Engineer: The target is Holo, from an unclassified Streptomyces: MSRPVTQVKEWILRRHPDRSDIPADLDLIENRLIDSLAFAEFLFLLEELSGRSIDRDNLQVDDFRTLTSIEEKFLGVVAR

The starting nanobody, numbered sequentially along its chain, is: QVQLVESGGGLVQAGGSLRLSCVVSGSGFSVLYAGWYRQAPGKQRELVAAILGDYIPDYVDSVKGRFTISKDNAKKTVYLQMNSLKPEDTADYFCNLIIVRGGLEQVWGQGTQVTVSS

Computed backbone of the complex, before any changes:
């Protein structure tokens, strides 16, 4: 079973067949790899992979900009 | 508690316009995402338009150029302006929010019916 952040990357890549990889620090939102249409489904994916509700005050769109940030803020506890 | 109330639906002739409103009640939260969905009889619910934070809205191809999603944070209201309506737009329209209140919560309204006659 692949790591949670790898499953996030694969989910994004399936939606973007012209792209073969996503660097960990690439801005997903600026590059439109996650847009408004995909966002709600993406959040459900993150909660499923982490095994818990995301429980943070002051969440902002910026918290979701890179695979690195997503892993550190939302997936790190599950991965470790 | 957070509730969503949609309004503005009704019967309209093809080519006409309607403005849907989604009023959010409650306090102690911020809105991360707003979307409008629709469900026609015998079909699955589908997203038609969404706004993430303060970013540019996105639309599915079937409504681009005809529908506009917007929000008014002061009024806690999300709008869907629907122009050049077609019979194919006939559906129940639902507002969906993802809010932040200690954690993430998805909230749905009960819907408003839009019927477009030819």
């Amino acid at each position: 079973m692949s790591r949670p952040v790898t499953q996030v990357k694969e989910w994004i890549l399936r939606r973007h067949p012209d792209r073969s990889d996503i660097p960990a620090d690439l801005d997903l939102i600026e590059n439109r790899l996650i847009d408004s249409l995909a966002f709600a489904e993406f959040l459900f994916l993150l909660e499923e992979l982490s095994g818990r509700s995301i429980d943070r005050d002051n969440l902002q769109v910026d918290d979701f900009r890179t695979l690195t940030s997503i892993e550190e803020k939302f997936l790190g506890v599950v991965a470790r | 508690q957070v509730q969503l109330v949609e309004s503005g639906g009704g019967l309209v002739q093809a080519g006409g316009s309607l403005r849907l409103s989604c009023v959010v009640s409650g306090s102690g939260f911020s809105v991360l995402y707003a979307g409008w969905y629709r469900q026609a009889p015998g079909k699955q619910r589908e997203l038609v338009a969404a706004i993430l934070g303060d970013y540019i809205p996105d639309y599915v191809d079937s409504v681009k150029g005809r529908f506009t999603i917007s929000k008014d944070n002061a009024k806690k209201t999300v709008y869907l302006q629907m122009n050049s309506l077609k019979p194919e737009d006939t559906a129940d329209y639902f507002c969906n929010l993802i809010i932040v209140r200690g954690g993430l919560e998805q909230v749905w309204g009960q819907g408003t019916q839009v019927t477009v006659s030819s």

Analyst: Every structure and binding outcome here is computed, and none has experimental support.

Engineer: Should the mutant with L32P and L52K be considered a downgrade from the starting design?

Analyst: Yes, a predicted downgrade. The binder's Leu32, in CDR1, lies against target Phe39, Gln60 and Phe64. Its Leu52, in CDR2, touches target Ser36, Phe39 and Val61, and its backbone hydrogen-bonds to Ser36. The mutant has no reliable pose. Proline may distort the loop, and lysine brings charge to a greasy patch, but either could be responsible.

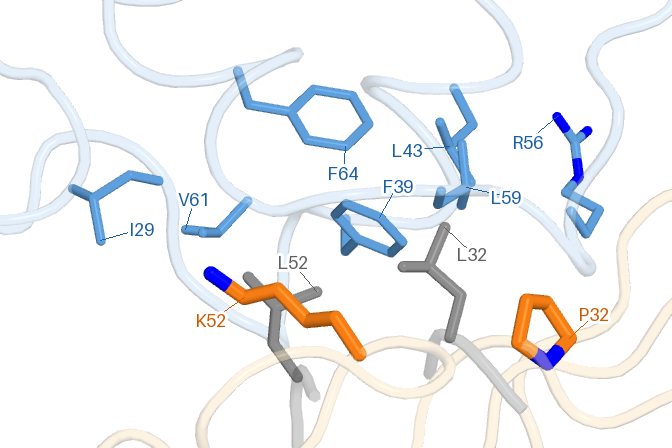
L32P and L52K near target Phe39, Val61 and Phe64, with old side chains gray, new ones orange and target residues blue. Throughout, dashed lines are the polar contacts of just the one model drawn; the text counts only contacts that most of the models share.

Engineer: Is I56R with Q106S likely to be harmful to binding?

Analyst: No, it is predicted to be beneficial, and both mutations carry forward. In CDR2, Ile56 only grazes target Ser36, whereas arginine rests against target Arg32 despite their like charges. In CDR3, serine gives up Gln106's contact with target Phe44, and the binder's Leu52 also loses its backbone hydrogen bond. These contacts don't readily explain the gain.

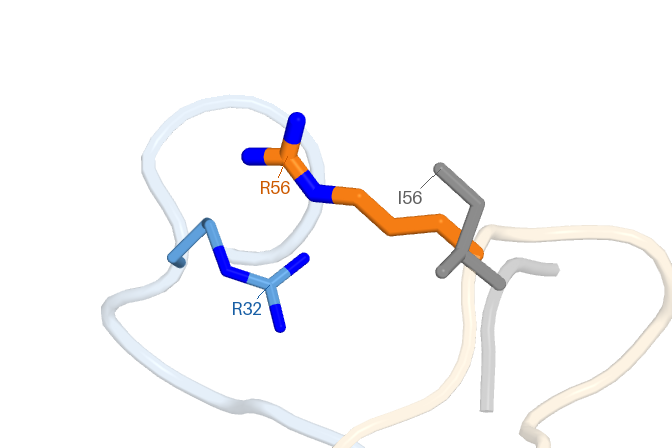
I56R beside target Arg32.

Engineer: Does binding get worse or better with L32F?

Analyst: Much worse, most likely. The binder's Leu32 nestles against target Phe39, Gln60 and Val61, and with phenylalanine the complex cannot be placed with confidence. Both side chains are hydrophobic, so I infer a problem of shape: a rigid ring may not fit where a branched chain does.

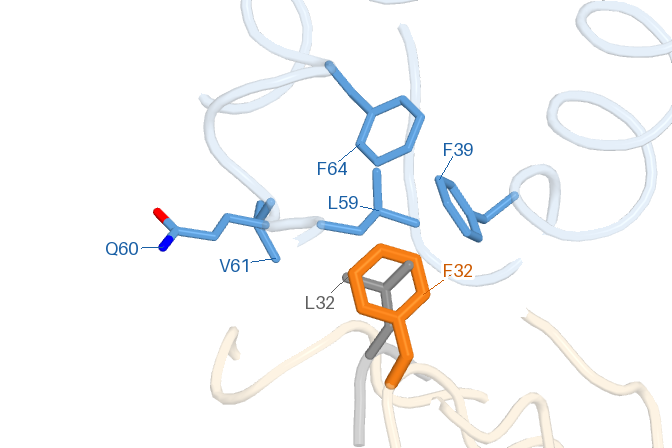
L32F among target Phe39, Leu59, Gln60, Val61 and Phe64.

Engineer: Does Y33M with I51Y compromise binding relative to the best design so far?

Analyst: Yes, the prediction is that it does. Methionine in CDR1 keeps Tyr33's contact with target Phe39, and tyrosine in CDR2 only brushes target Ser36, as Ile51 does. With the partners unchanged, the cause is unclear.

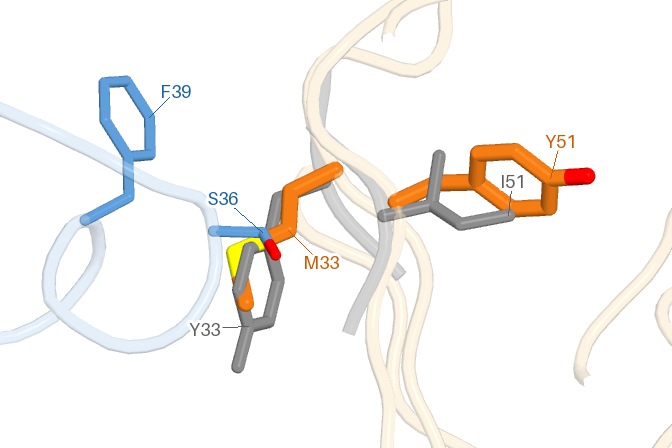
Y33M and I51Y with target Ser36 and Phe39.

Engineer: Summarise the binding consequence of I51T.

Analyst: Essentially unaltered binding is predicted, and Ile51 stays. Isoleucine and threonine both just skim target Ser36, so this binder position seems to contribute little directly.

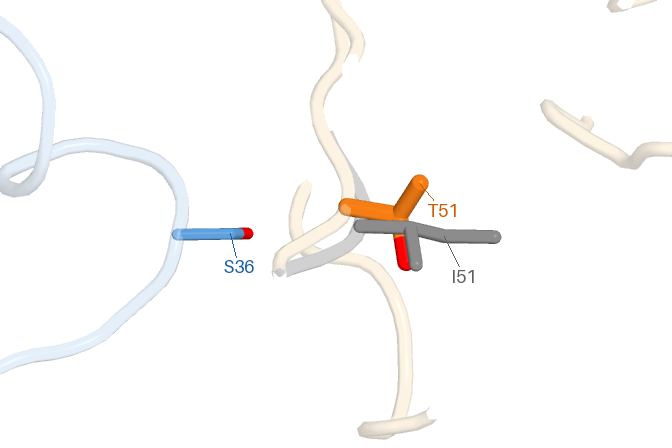
I51T near target Ser36.

Engineer: Should Y33W be considered a downgrade from the best design so far?

Analyst: No, a large predicted upgrade, and it is kept. The binder's Tyr33 leans only on target Phe39. Tryptophan keeps that contact, reaches target Ala40 and hydrogen-bonds to the backbone of target Ser36. Its broad ring and NH donor plausibly suit a spot where a nonpolar surface adjoins exposed backbone. Nearby, the binder's Leu52 regains its backbone bond to Ser36, while its Ala50 loses one.

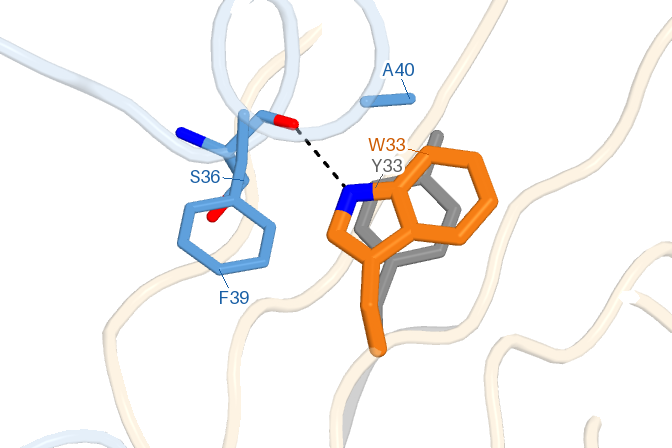
Y33W with target Ser36, Phe39 and Ala40.

Engineer: Is the combination of W33H, R101Q and E105R likely to be harmful?

Analyst: No, it is predicted to help, and this mutant becomes the best design so far. Histidine, which also has a ring NH, preserves the bond to the target's Ser36 backbone and sits against Ser36 and Phe39, letting go of Ala40. The binder's Tyr55 gains a hydrogen bond to target Glu30, and the backbone bond to Ser36 passes from binder Leu52 back to Ala50. CDR3 positions 101 and 105 have no lasting target contact before or after, though the added positive charge might suit this acidic target. No single mutation can take the credit.

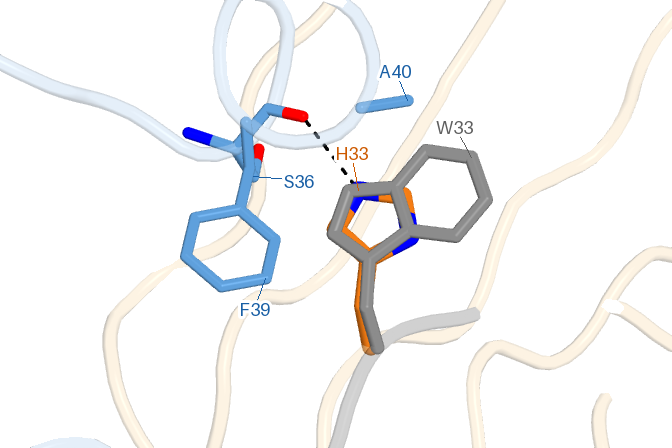
W33H with target Ser36, Phe39 and Ala40.

Engineer: Does binding get worse or better with H33P, L52I and Y55H?

Analyst: Much worse, most likely. Proline touches target Phe39, Ala40 and Leu43 but cannot donate His33's hydrogen bond. Isoleucine keeps most of Leu52's contacts but misses target Ile29. In CDR2, Tyr55 hydrogen-bonds to target Glu30 and Arg65, while the shorter histidine only meets target Val61. The lost polar anchors are a plausible cause.

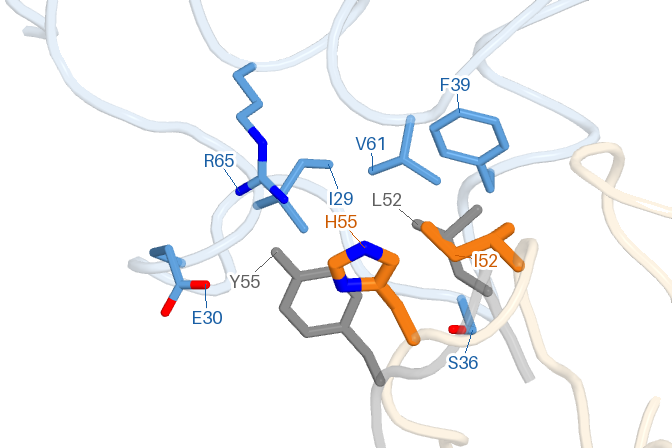
L52I and Y55H with target Ile29, Glu30, Ser36, Phe39, Val61 and Arg65.

Engineer: Does V31I with P57R compromise binding?

Analyst: Yes, it is expected to. Binder position 31, in CDR1, has no consistent target contact either way. In CDR2, Pro57 grazes target Ser36, and arginine grazes Ser36 and Arg32. The binder's Arg56 gains a salt bridge to target Glu30, but its Leu32 leaves target Phe64 and its Tyr55 leaves target Ile29. The lost packing may outweigh the new charge pair.

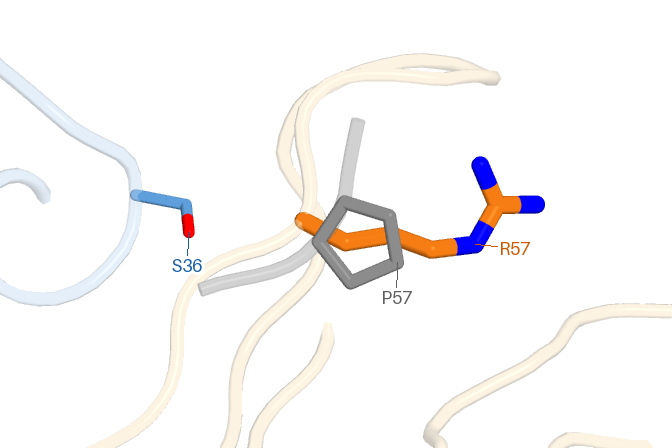
P57R near target Ser36.

Engineer: Summarise the binding consequence of H33Y with S106E.

Analyst: Sharply reduced binding, by prediction. Tyrosine contacts target Phe39 and Ala40 but lacks His33's bond to the target's Ser36 backbone, and binder Tyr55 loses its bond to target Glu30. Position 106 makes no stable contact as serine or glutamate. The missing bonds may matter, as may extra negative charge near an acidic target.

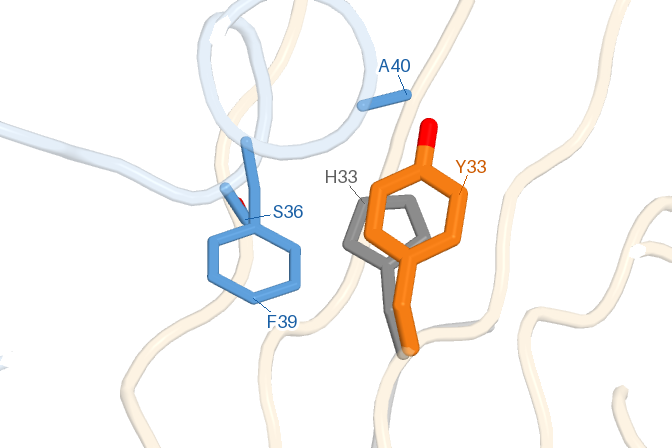
H33Y with target Ser36, Phe39 and Ala40.

Engineer: Should the mutant with L32Y, G103D and L104F be considered a downgrade?

Analyst: Yes, a large predicted downgrade, with no dependable pose to inspect. The binder's Leu32 normally fits against target Phe39, Gln60, Val61 and Phe64, and tyrosine may repeat the trouble seen with phenylalanine. In CDR3, Gly103 lies near target Asp55 and Asp57, which could repel an aspartate. Binder Leu104 covers target Leu43, Ile54 and Leu59 and pairs its backbone with that of Ile54. Any of these mutations could contribute.

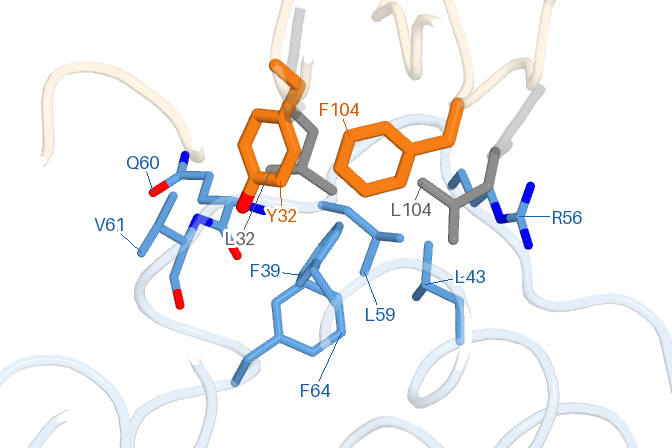
L32Y and L104F with target Phe39, Leu43, Leu59, Val61 and Phe64.

Engineer: Are H33F, L52S and R56Y together likely to be harmful?

Analyst: Yes, they are predicted to be very harmful, and again no convincing pose emerges. Phenylalanine has no donor to replace His33's hydrogen bond. Serine is probably too small and polar to cover target Ile29, Phe39 and Val61 as Leu52 does. Tyrosine replaces the binder arginine that rests on target Arg32. Their effects can't be separated.

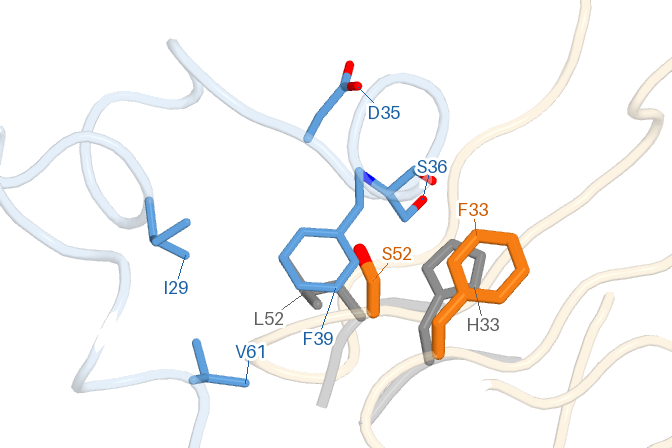
H33F and L52S, laid onto the earlier design's pose, with target Ile29, Asp35, Ser36, Phe39 and Val61.

Engineer: Does binding get worse or better with D58G and L104F?

Analyst: Much worse, most likely. The binder's Asp58, in CDR2, forms a salt bridge with target Arg32 and hydrogen-bonds to both the side chain and backbone of target Ser36. Glycine gives all of that up. Phenylalanine at 104 extends leucine's packing to target Phe44 and Glu47, but loses the backbone bond to target Ile54. The wider contact apparently cannot make up for the lost polar interactions.

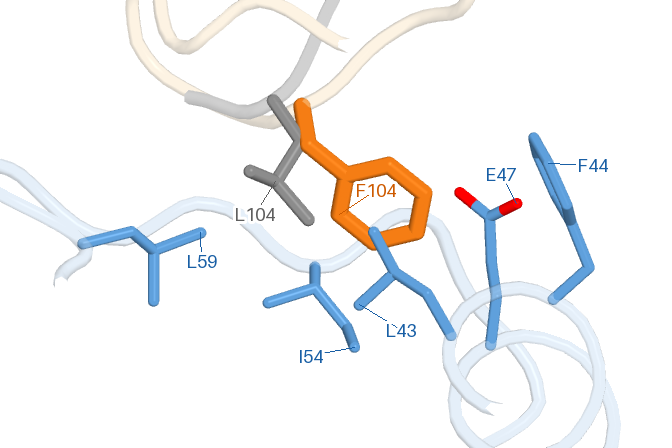
L104F with target Leu43, Phe44, Glu47, Ile54 and Leu59.

Engineer: Does H33Y with R56Q compromise binding?

Analyst: Yes, according to the prediction. Tyrosine again lacks His33's bond to the target's Ser36 backbone, retaining only Phe39. Glutamine at binder position 56 removes the like-charge pairing with target Arg32, but also most of the contact. Any electrostatic relief seems insufficient to offset these losses.

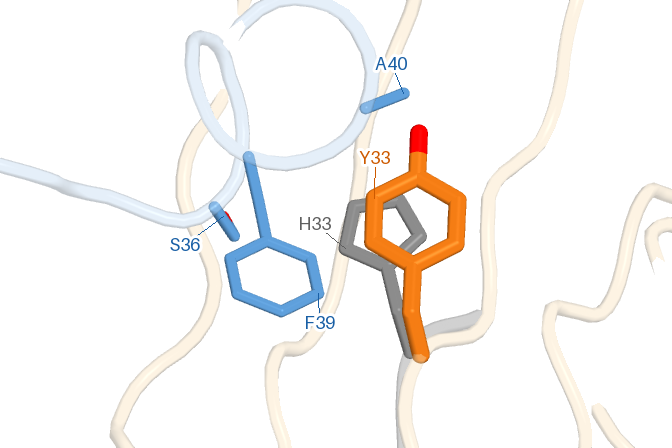
H33Y alongside target Ser36, Phe39 and Ala40.

Engineer: Summarise the binding consequence of H33F with G103W.

Analyst: Greatly reduced binding is predicted. Phenylalanine keeps target Phe39 but loses His33's hold on target Ser36, and the bond from binder Tyr55 to target Glu30 disappears. Tryptophan settles against target Asp55, which Gly103 only skirts, but may strain a turn suited to glycine. Neither mutation is isolated, though losing the bond at position 33 keeps accompanying poorer predictions.

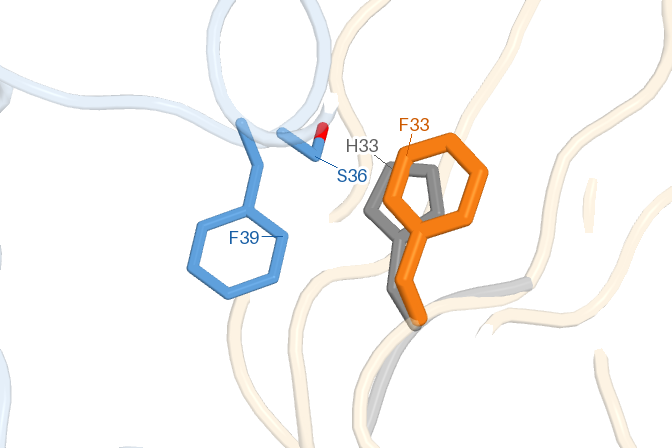
H33F with target Ser36 and Phe39.

Engineer: Should the mutant with A50V, I51V and I98F be considered a downgrade?

Analyst: Yes, a large predicted downgrade, and its placement on the target is uncertain. In CDR2, Ala50 sits against target Ser36 and bonds to it through its backbone. In CDR3, Ile98 fits against target Ala40 and Leu43. Bulkier replacements could crowd either spot. Binder position 51 tolerates threonine, so the similarly sized valine is a less likely cause.

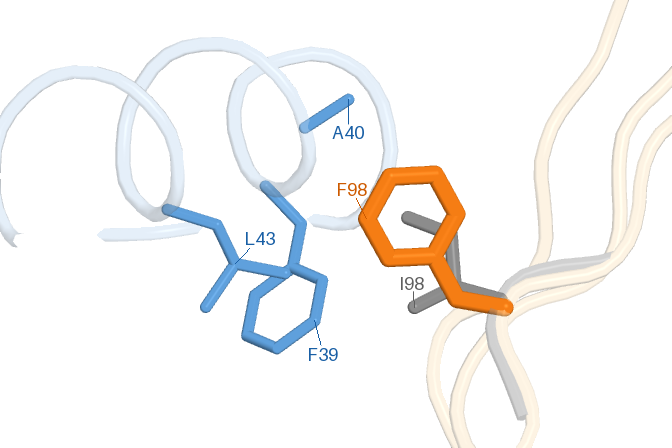
I98F, laid onto the earlier design's pose, with target Phe39, Ala40 and Leu43.

Engineer: Is P57R alone likely to be harmful?

Analyst: Yes, it is predicted to be, so the earlier loss needn't involve V31I. Arginine, like proline, makes only glancing contact with target Ser36. Binder Arg56 and Asp58 gain hydrogen bonds, but binder Tyr55 again slips off target Ile29. I infer that proline helps hold CDR2 in shape.

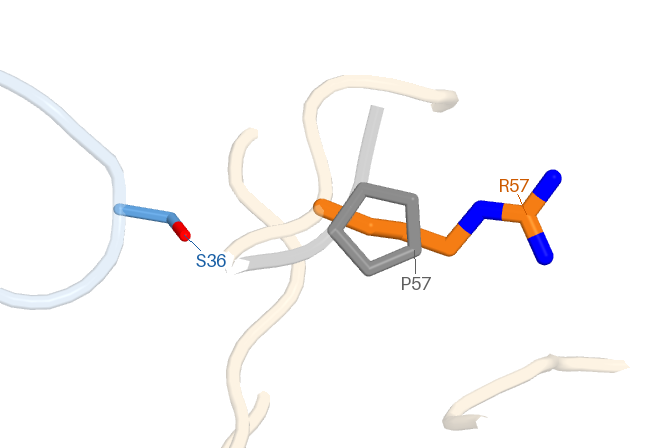
P57R beside target Ser36.

Engineer: Which design is best overall?

Analyst: The one carrying Y33H, I56R, R101Q, E105R and Q106S. It is predicted to bind far better than the starting design, with a confidently modelled interface: QVQLVESGGGLVQAGGSLRLSCVVSGSGFSVLHAGWYRQAPGKQRELVAAILGDYRPDYVDSVKGRFTISKDNAKKTVYLQMNSLKPEDTADYFCNLIIVQGGLRSVWGQGTQVTVSS

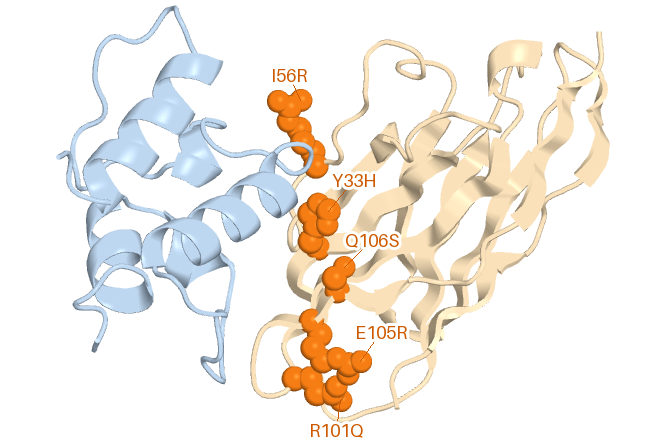
The whole final complex, with the target pale blue, the binder pale orange and side chains that differ from the start as orange spheres.

Engineer: What does this target want from a binder?

Analyst: The predictions favor polar anchors around target Ser36, beside closely fitted hydrophobic packing. Binder position 33 does best with a ring that can hydrogen-bond to the Ser36 backbone while touching Phe39, meaning histidine or tryptophan. The best design also keeps Asp58 for target Arg32 and Ser36, and Tyr55 for target Glu30 and Arg65, although the evidence for those comes from combined mutations.

For packing, they favor aliphatic side chains: Leu32 and Leu52 around target Phe39 and Val61, and Ile98, Val100 and Leu104 across target Ala40, Leu43, Ile54 and Leu59. The binder should keep a small Ala50, Pro57 and probably Gly103, while position 51 accepts threonine. The clearest things to avoid are phenylalanine at 32 and arginine at 57. Combinations that put aromatic rings at 98 or 104, put polar residues at 52, or remove the hydrogen bond at 33 also fare poorly in the predictions, even when they add contacts elsewhere.